The target is the bacterial co-chaperonin GroES.

Target sequence: MSKKIKPLADRVLIKEEDEKKGGETKSGIFIPETVGKDNSTHRGEVLAVGEGKYDDGKLIPVSVSVGDTVLFQWGDKLTIDDEEYWVVGESNILAIIK

Starting binder sequence: SGEYEEALRAFDALLEEFLRNGGSEEEAEQFTRSGRRILRQRADSEEERQRRLNMFINFIAAMQEIVEELKQQ

Predicted complex (target, then binder):
Amino acid sequence: MSKKIKPLADRVLIKEEDEKKGGETKSGIFIPETVGKDNSTHRGEVLAVGEGKYDDGKLIPVSVSVGDTVLFQWGDKLTIDDEEYWVVGESNILAIIK
Amino acid sequence: SGEYEEALRAFDALLEEFLRNGGSEEEAEQFTRSGRRILRQRADSEEERQRRLNMFINFIAAMQEIVEELKQQ
């Protein structure tokens, strides 16, 4: 219950923000509608980061930090103690929101 | 077909609006790089190409939310 989840290598542990914002306010920019709802872009807060990935024998640390808000579309859902988390490879993080 | 061109125009317009409202060049480059990465995904069927386009459009929608939040600052 008090276990700390530690992602390995270049993985990043993320807690997703509310999946549905009620806001429908959009700028005047037209965005085409999608077919279906799959492959949504998620936003969440980084809770933990792995130590990095080896490249040519050298450790390359993860470039996101705990507390960052990030966008991502691909990862693995993980449920621990009825809480949902995402484990996302660093390369699947689309953007860091500051 | 036409949806793809509309999505590209929306993406470009959102990048411009992002920068106009105080978004950083670094973040704009992240958006561009990520958008291009989505569009470069392998897609060998019409269904897969549509799925890829939906991912790109969903990314654009997330960018729009960020731009709206930026305007409120």
């Amino acid at each position: 219950m008090s276990k700390k989840i530690k992602p390995l290598a270049d993985r990043v542990l993320i807690k997703e923000e509310d999946e549905k914002k009620g806001g429908e306010t959009k700028s005047g920019i037209f965005i085409p509608e999608t077919v279906g709802k799959d492959n949504s872009t998620h936003r969440g807060e980084v809770l933990a980061v792995g130590e990095g990935k080896y490249d040519d024998g050298k450790l390359i640390p993860v470039s996101v930090s705990v507390g960052d808000t990030v966008l991502f579309q691909w990862g693995d859902k993980l449920t621990i103690d009825d809480e949902e988390y995402w484990v996302v490879g660093e390369s699947n993080i689309l953007a860091i929101i500051k | 077909s036409g949806e793809y061109e509309e999505a590209l125009r929306a993406f470009d317009a959102l990048l411009e609006e992002f920068l106009r409202n105080g978004g950083s060049e670094e973040e704009a480059e992240q958006f561009t790089r990520s958008g291009r990465r989505i569009l470069r995904q392998r897609a060998d069927s019409e269904e897969e190409r549509q799925r890829r386009l939906n991912m790109f459009i969903n990314f654009i929608a997330a960018m729009q939310e960020i731009v709206e939040e930026l305007k409120q600052q």

All structures and effects described here come from computational prediction of the binding interface, not from measurement.

The first mutant, Q30F with N58T, appears in prediction to impair binding severely. In the baseline, the best design so far, Q30 in helix 2 packs on target A95 and hydrogen bonds to the backbone of target I96, while N58 in helix 3 bonds to the target N39 backbone and rests against target S40. The mutant cannot be placed reliably. A bulky ring or a branched threonine may fit poorly so near the target's main chain.

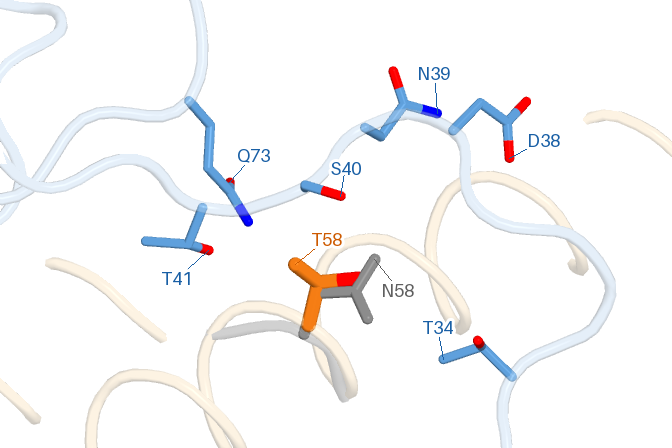
N58T near target N39, S40 and T41, with the mutant laid onto the baseline pose (old side chain gray, new orange, target residues blue). Throughout, dashed lines are the polar contacts of just the one model drawn; the text goes by what most predictions agree on, which may be fewer bonds.

Introduced into the baseline, A10G and E68K produce a predicted loss in binding. A10 in helix 1 only grazes target I29, F30 and I31, whereas E68 in helix 3 lies against target K26 and bonds to the target S27 backbone. The new pose is uncertain, but placing one lysine beside another could be repulsive.

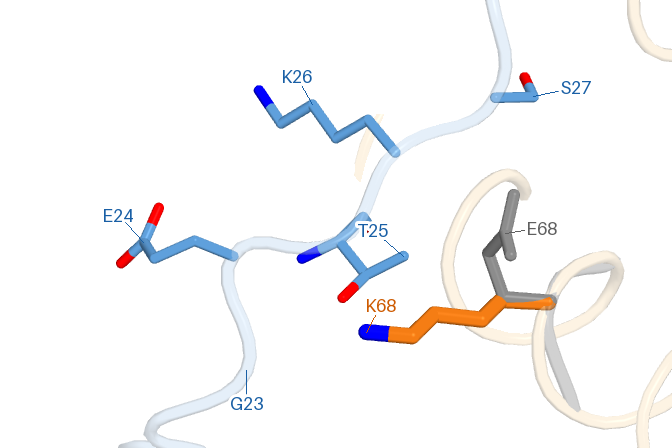
E68K near target K26 and S27, with the mutant laid onto the baseline pose.

When A10G is paired with E65R, predicted affinity holds. Neither new residue keeps a steady target contact, so the salt bridge from E65 in helix 3 to target R43 disappears, and binder E68 also stops packing on target K26. Both contacts seem dispensable here. The tolerance of G10 casts suspicion on E68K in the previous mutant.

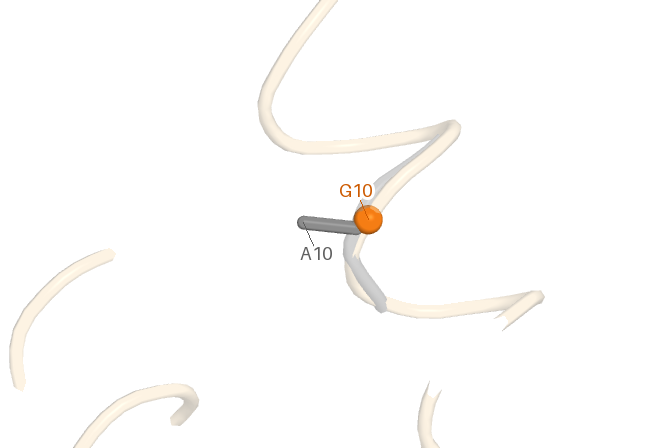
A10G, with the baseline binder laid onto the new pose and no target residue close enough to draw.

For N58S with Q64M, the prediction is greatly enhanced binding. S58 trades the asparagine's bond to target N39 for hydrogen bonds to target S40 and T41, including their backbones. Further along helix 3, Q64 packed on target K26 and I31 and bonded to target S27; M64 instead packs on target T25, I29 and I31. A compact hydroxyl plausibly suits the polar site and a flexible hydrophobic chain suits the isoleucines, although their contributions cannot be separated. Both substitutions enter the baseline.

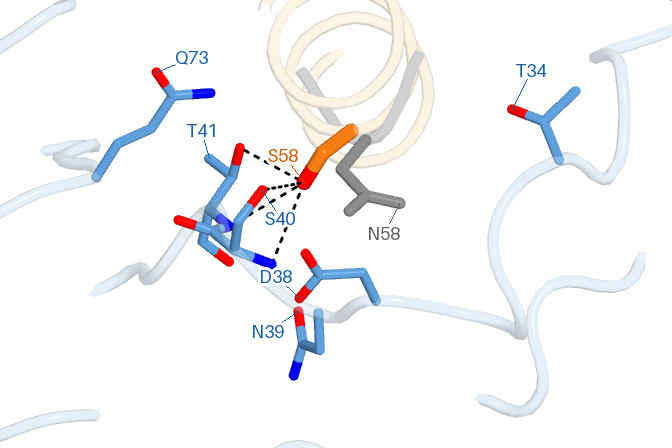
N58S beside target N39, S40 and T41.

In the modelled complex, A13W with A62S is a strongly affinity-reducing change. W13 in helix 1 retains alanine's contact with target I29 and reaches target S27. S62 in helix 3 still packs on target L71 but leaves target T41, while binder I57 gains contact with target V35. These modest shifts do not explain so large a loss, though a hydroxyl against leucine or crowding by tryptophan could contribute.

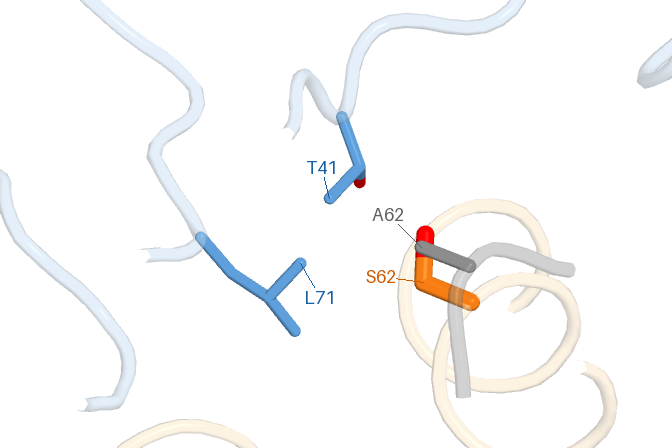
A62S beside target T41 and L71.

Given E6W and I38P, the mutant is expected to fall far short of the baseline in binding. E6 in helix 1 merely brushes target P32, but I38 in helix 2 packs on target L94. No dependable pose emerges. Proline shortens that hydrophobic side chain and lacks the amide hydrogen a helix needs, making it the likelier cause.

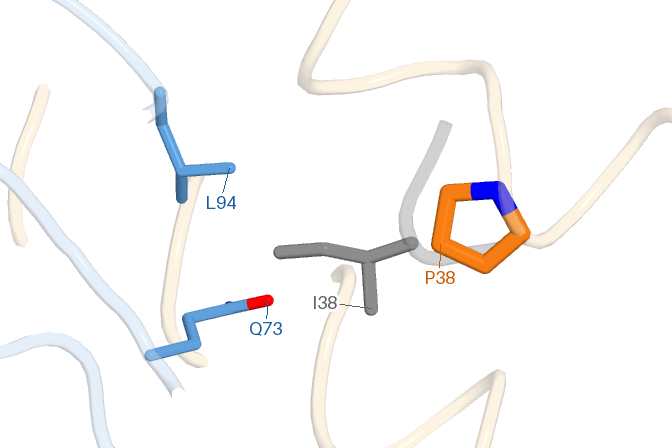
I38P near target Q73 and L94.

R37P with M55L appears to weaken predicted binding drastically. R37 in helix 2 hydrogen bonds to the backbones of target S91 and I93. M55 in helix 3 packs on target Q73 and W74 and bonds to the former through its own backbone. The mutant's placement is unresolved. Proline cannot supply arginine's bonds and may distort the helix, which obscures any effect of leucine.

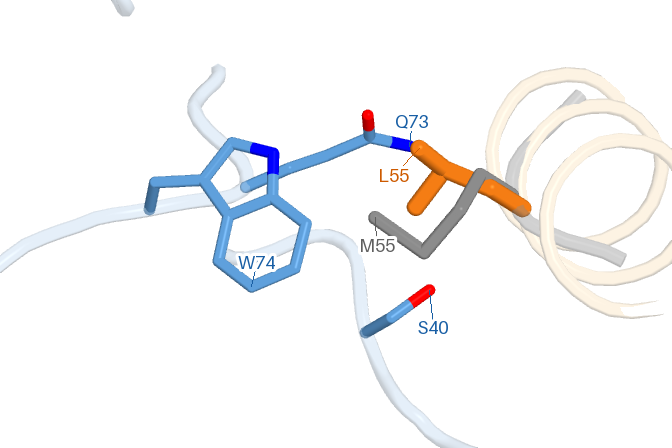
M55L near target Q73 and W74, with the mutant laid onto the baseline pose.

Added to the baseline, I60V and A61V produce no net change in computed binding. In helix 3, V60 packs on target I31 as isoleucine did, and V61 turns a glancing contact with that residue into packing. Binder E6 also meets target F30, and binder E68 packs on and bonds to target S27. Extra contacts evidently do not guarantee improvement, and the baseline stays.

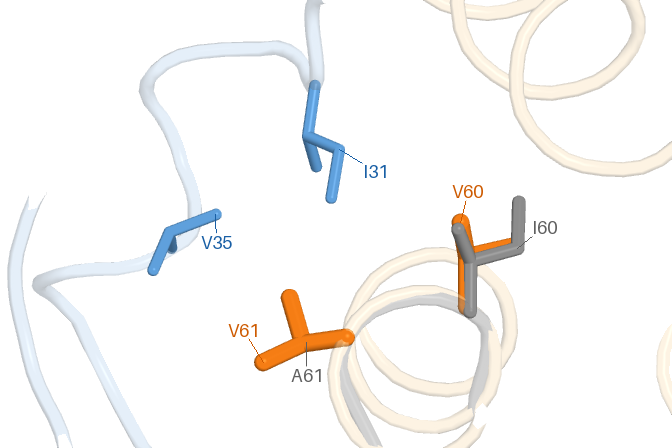
I60V and A61V beside target I31 and V35.

When E27R and Q50H go into the binder, predicted affinity falls steeply. E27 in helix 2 hydrogen bonds to the backbone of target K98, while Q50 in helix 3 scarcely reaches target T34. The model finds no convincing arrangement for the mutant. Arginine probably suits this site poorly, since it removes a hydrogen bond acceptor and brings positive charge toward a lysine.

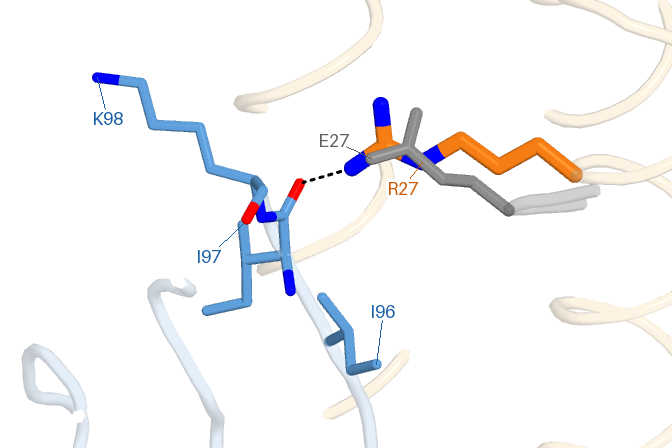
E27R near target I96, I97 and K98.

For E17H with E69L, the prediction is much reduced binding. E17 in helix 1 only skims target S27 and I29, but E69 in helix 3 forms the baseline's salt bridge with target R43. The mutant's contacts cannot be assigned with confidence. Leucine cannot pair with arginine, so this bridge may matter more than the one from binder E65.

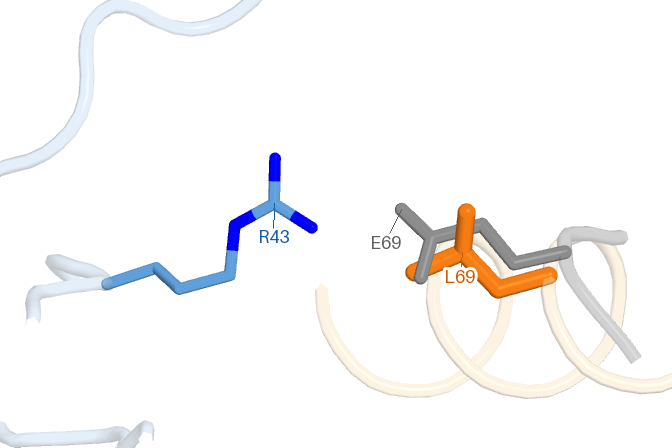
E69L near target R43.

In the modelled complex, S34A with A61S is an affinity-neutral change. A34 in helix 2 keeps serine's packing on target L94 but gives up the hydrogen bond to its backbone. S61, like alanine, hardly engages target I31, and binder E68 gains a bond to target S27. The hydroxyl at binder position 34 thus seems unnecessary. Neither substitution is kept.

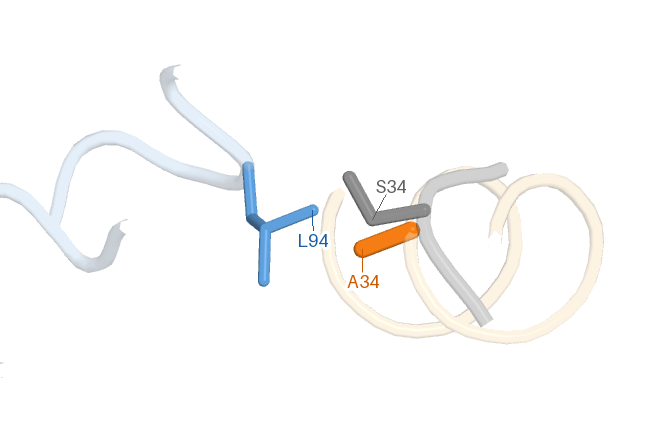
S34A beside target L94.

With E3F and E17K, the mutant is expected to bind less well than the baseline. E3 in helix 1 packs on target P32 and T34 and hydrogen bonds to the threonine; F3 retains only the proline contact. K17 loses glutamate's faint contacts with target S27 and I29. The missing bond may be responsible, as may the removal of negative charge.

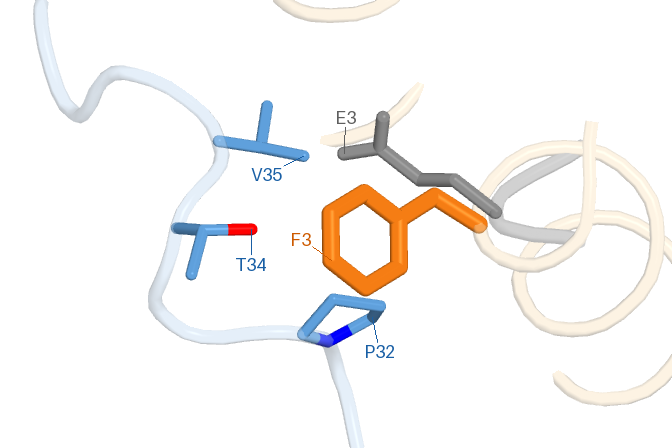
E3F beside target P32, T34 and V35.

Q30S with S34G appears to improve predicted binding. S30 gives up glutamine's packing on target A95 but preserves the bond to the target I96 backbone, and G34 forms a backbone-to-backbone hydrogen bond with target L94. Binder E27, F31 and F59 gain packing on target I97, L71 and A95, respectively, while binder M55 leaves target W74. Smaller residues probably let helix 2 settle closer to this target strand. Both substitutions join the baseline.

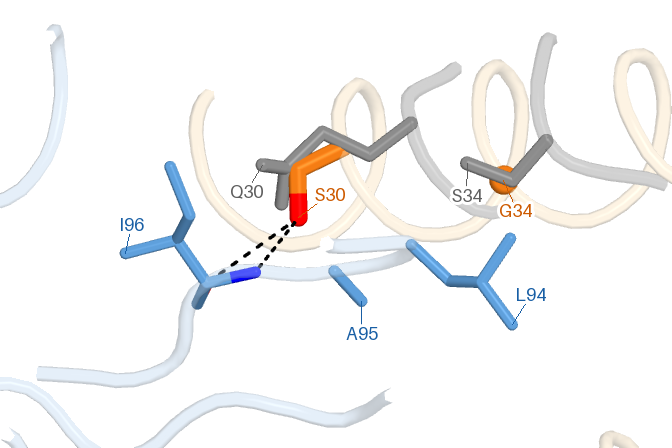
Q30S and S34G beside target L94, A95 and I96.

Introduced into this baseline, G34F and R37T produce a large predicted loss in binding, with no trustworthy pose. Phenylalanine adds a ring where G34 meets the backbone of target L94, and threonine is probably too short for the bonds R37 makes to target S91 and I93. Crowding at binder position 34 would fit the earlier tolerance of serine, alanine and glycine.

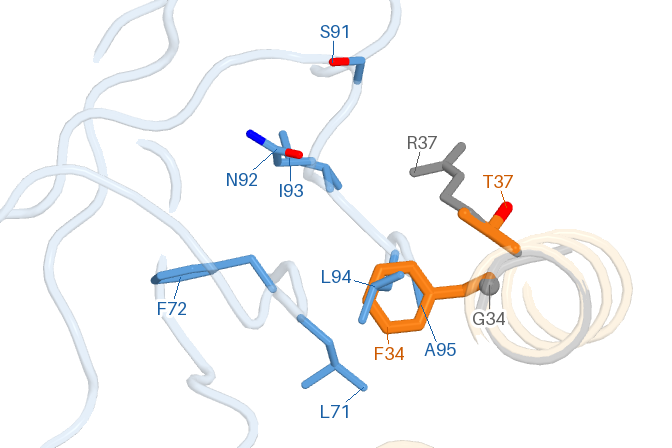
G34F and R37T near target S91, I93 and L94, with the mutant laid onto the baseline pose.

When the binder takes S30I and S58H, predicted affinity drops sharply. The baseline serines hydrogen bond to target I96 and T41, respectively, and the mutant has no well-defined placement. Isoleucine cannot make a side-chain hydrogen bond, and histidine may be too large for the polar site. Either explanation agrees with the Q30F/N58T result, though neither position has been changed alone.

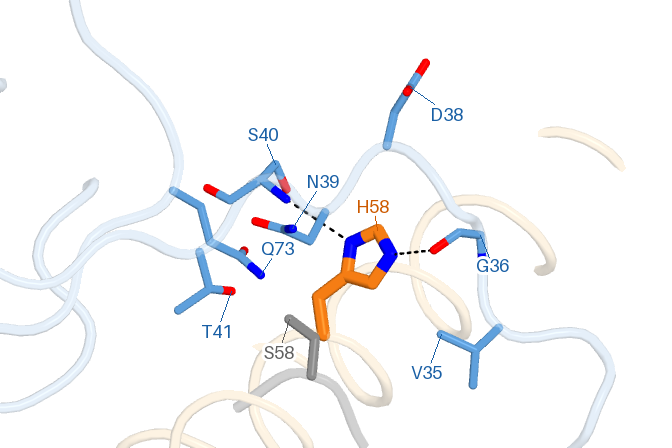
S58H near target N39, S40 and T41.

For A10V with F31R, the prediction is greatly diminished binding. A10 has only a marginal contact with target I29, whereas F31 in helix 2 packs on target L71, A95 and I97. The resulting complex is uncertain, but burying a charge on that hydrophobic patch is likely to be costly.

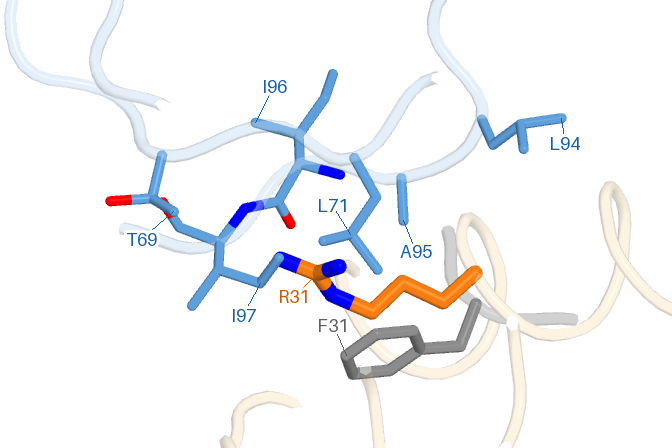
F31R near target L71, A95 and I97, with the mutant laid onto the baseline pose.

In the modelled complex, F31T with I38G is a severely affinity-reducing change, and it yields no reliable pose. Threonine is unlikely to cover target L71, A95 and I97 as F31 does, and glycine removes the side chain that packs on target L94. Shrinking helix 2 residues therefore seems useful only at particular positions.

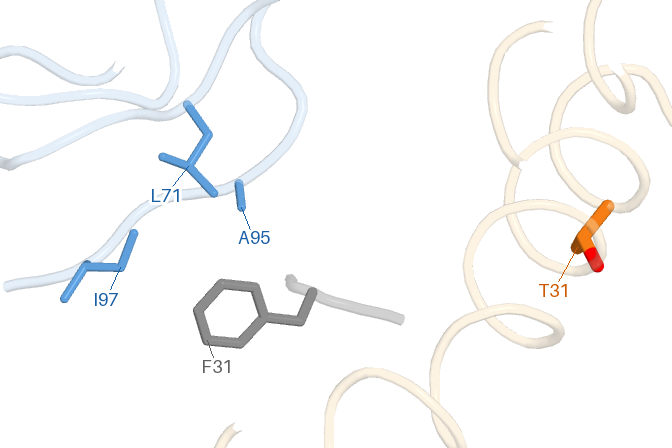
F31T near target L71, A95 and I97, with the mutant laid onto the baseline pose.

Given R37L and N54G, the mutant is expected to match the baseline in binding. L37 exchanges arginine's bonds to target S91 and I93 for packing on target L94. G54 in helix 3 loses asparagine's contact with target V35, and binder M64 leaves target I31. Arginine is thus replaceable, perhaps because leucine offers compensating packing and favors a helix more than proline or threonine does. The baseline is retained.

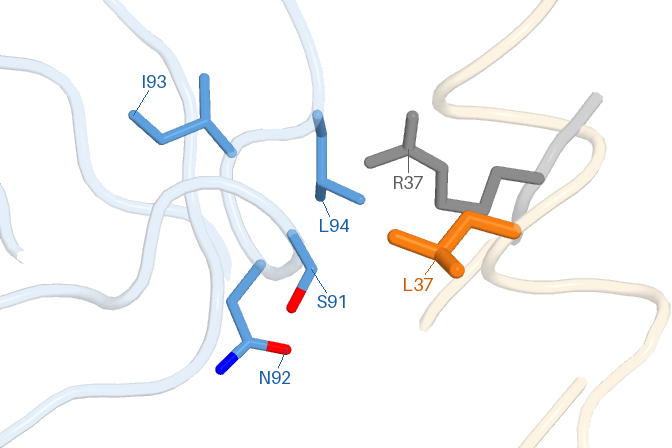
R37L near target S91, I93 and L94.

The best design overall carries Q30S, S34G, N58S and Q64M. Its interface is modelled confidently, and it is predicted to bind far better than the starting binder.

Final binder sequence: SGEYEEALRAFDALLEEFLRNGGSEEEAESFTRGGRRILRQRADSEEERQRRLNMFISFIAAMMEIVEELKQQ

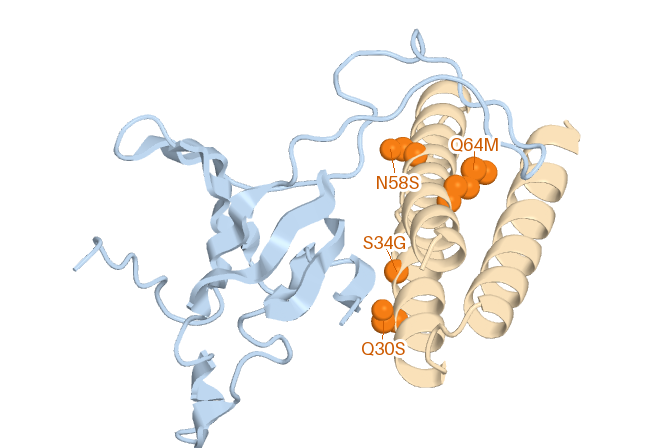
The final complex, with the target pale blue, the binder pale orange and side chains that differ from the start as orange spheres.

Against GroES, the predictions favor hydrophobic binder residues F31, I38, F59, A62 and I66 over the patch formed by target L71, L94, A95 and I97, with M64 reaching target I29 and I31. They favor small residues where the binder approaches the target's main chain: serine at 30 for target I96, glycine at 34 for target L94 and serine at 58 for target T41. Binder E27 and E69 supply acidic partners near target K98 and R43, while binder position 37 accepts either arginine's hydrogen bonds or leucine's packing.

Because the substitutions come in pairs, the cautions are inferences. The predictions argue against bulky residues at binder positions 30, 34 and 58, proline in helix 2, polar replacements for binder F31 or A62, loss of the binder E69 salt bridge, and positive charge facing the target's lysines.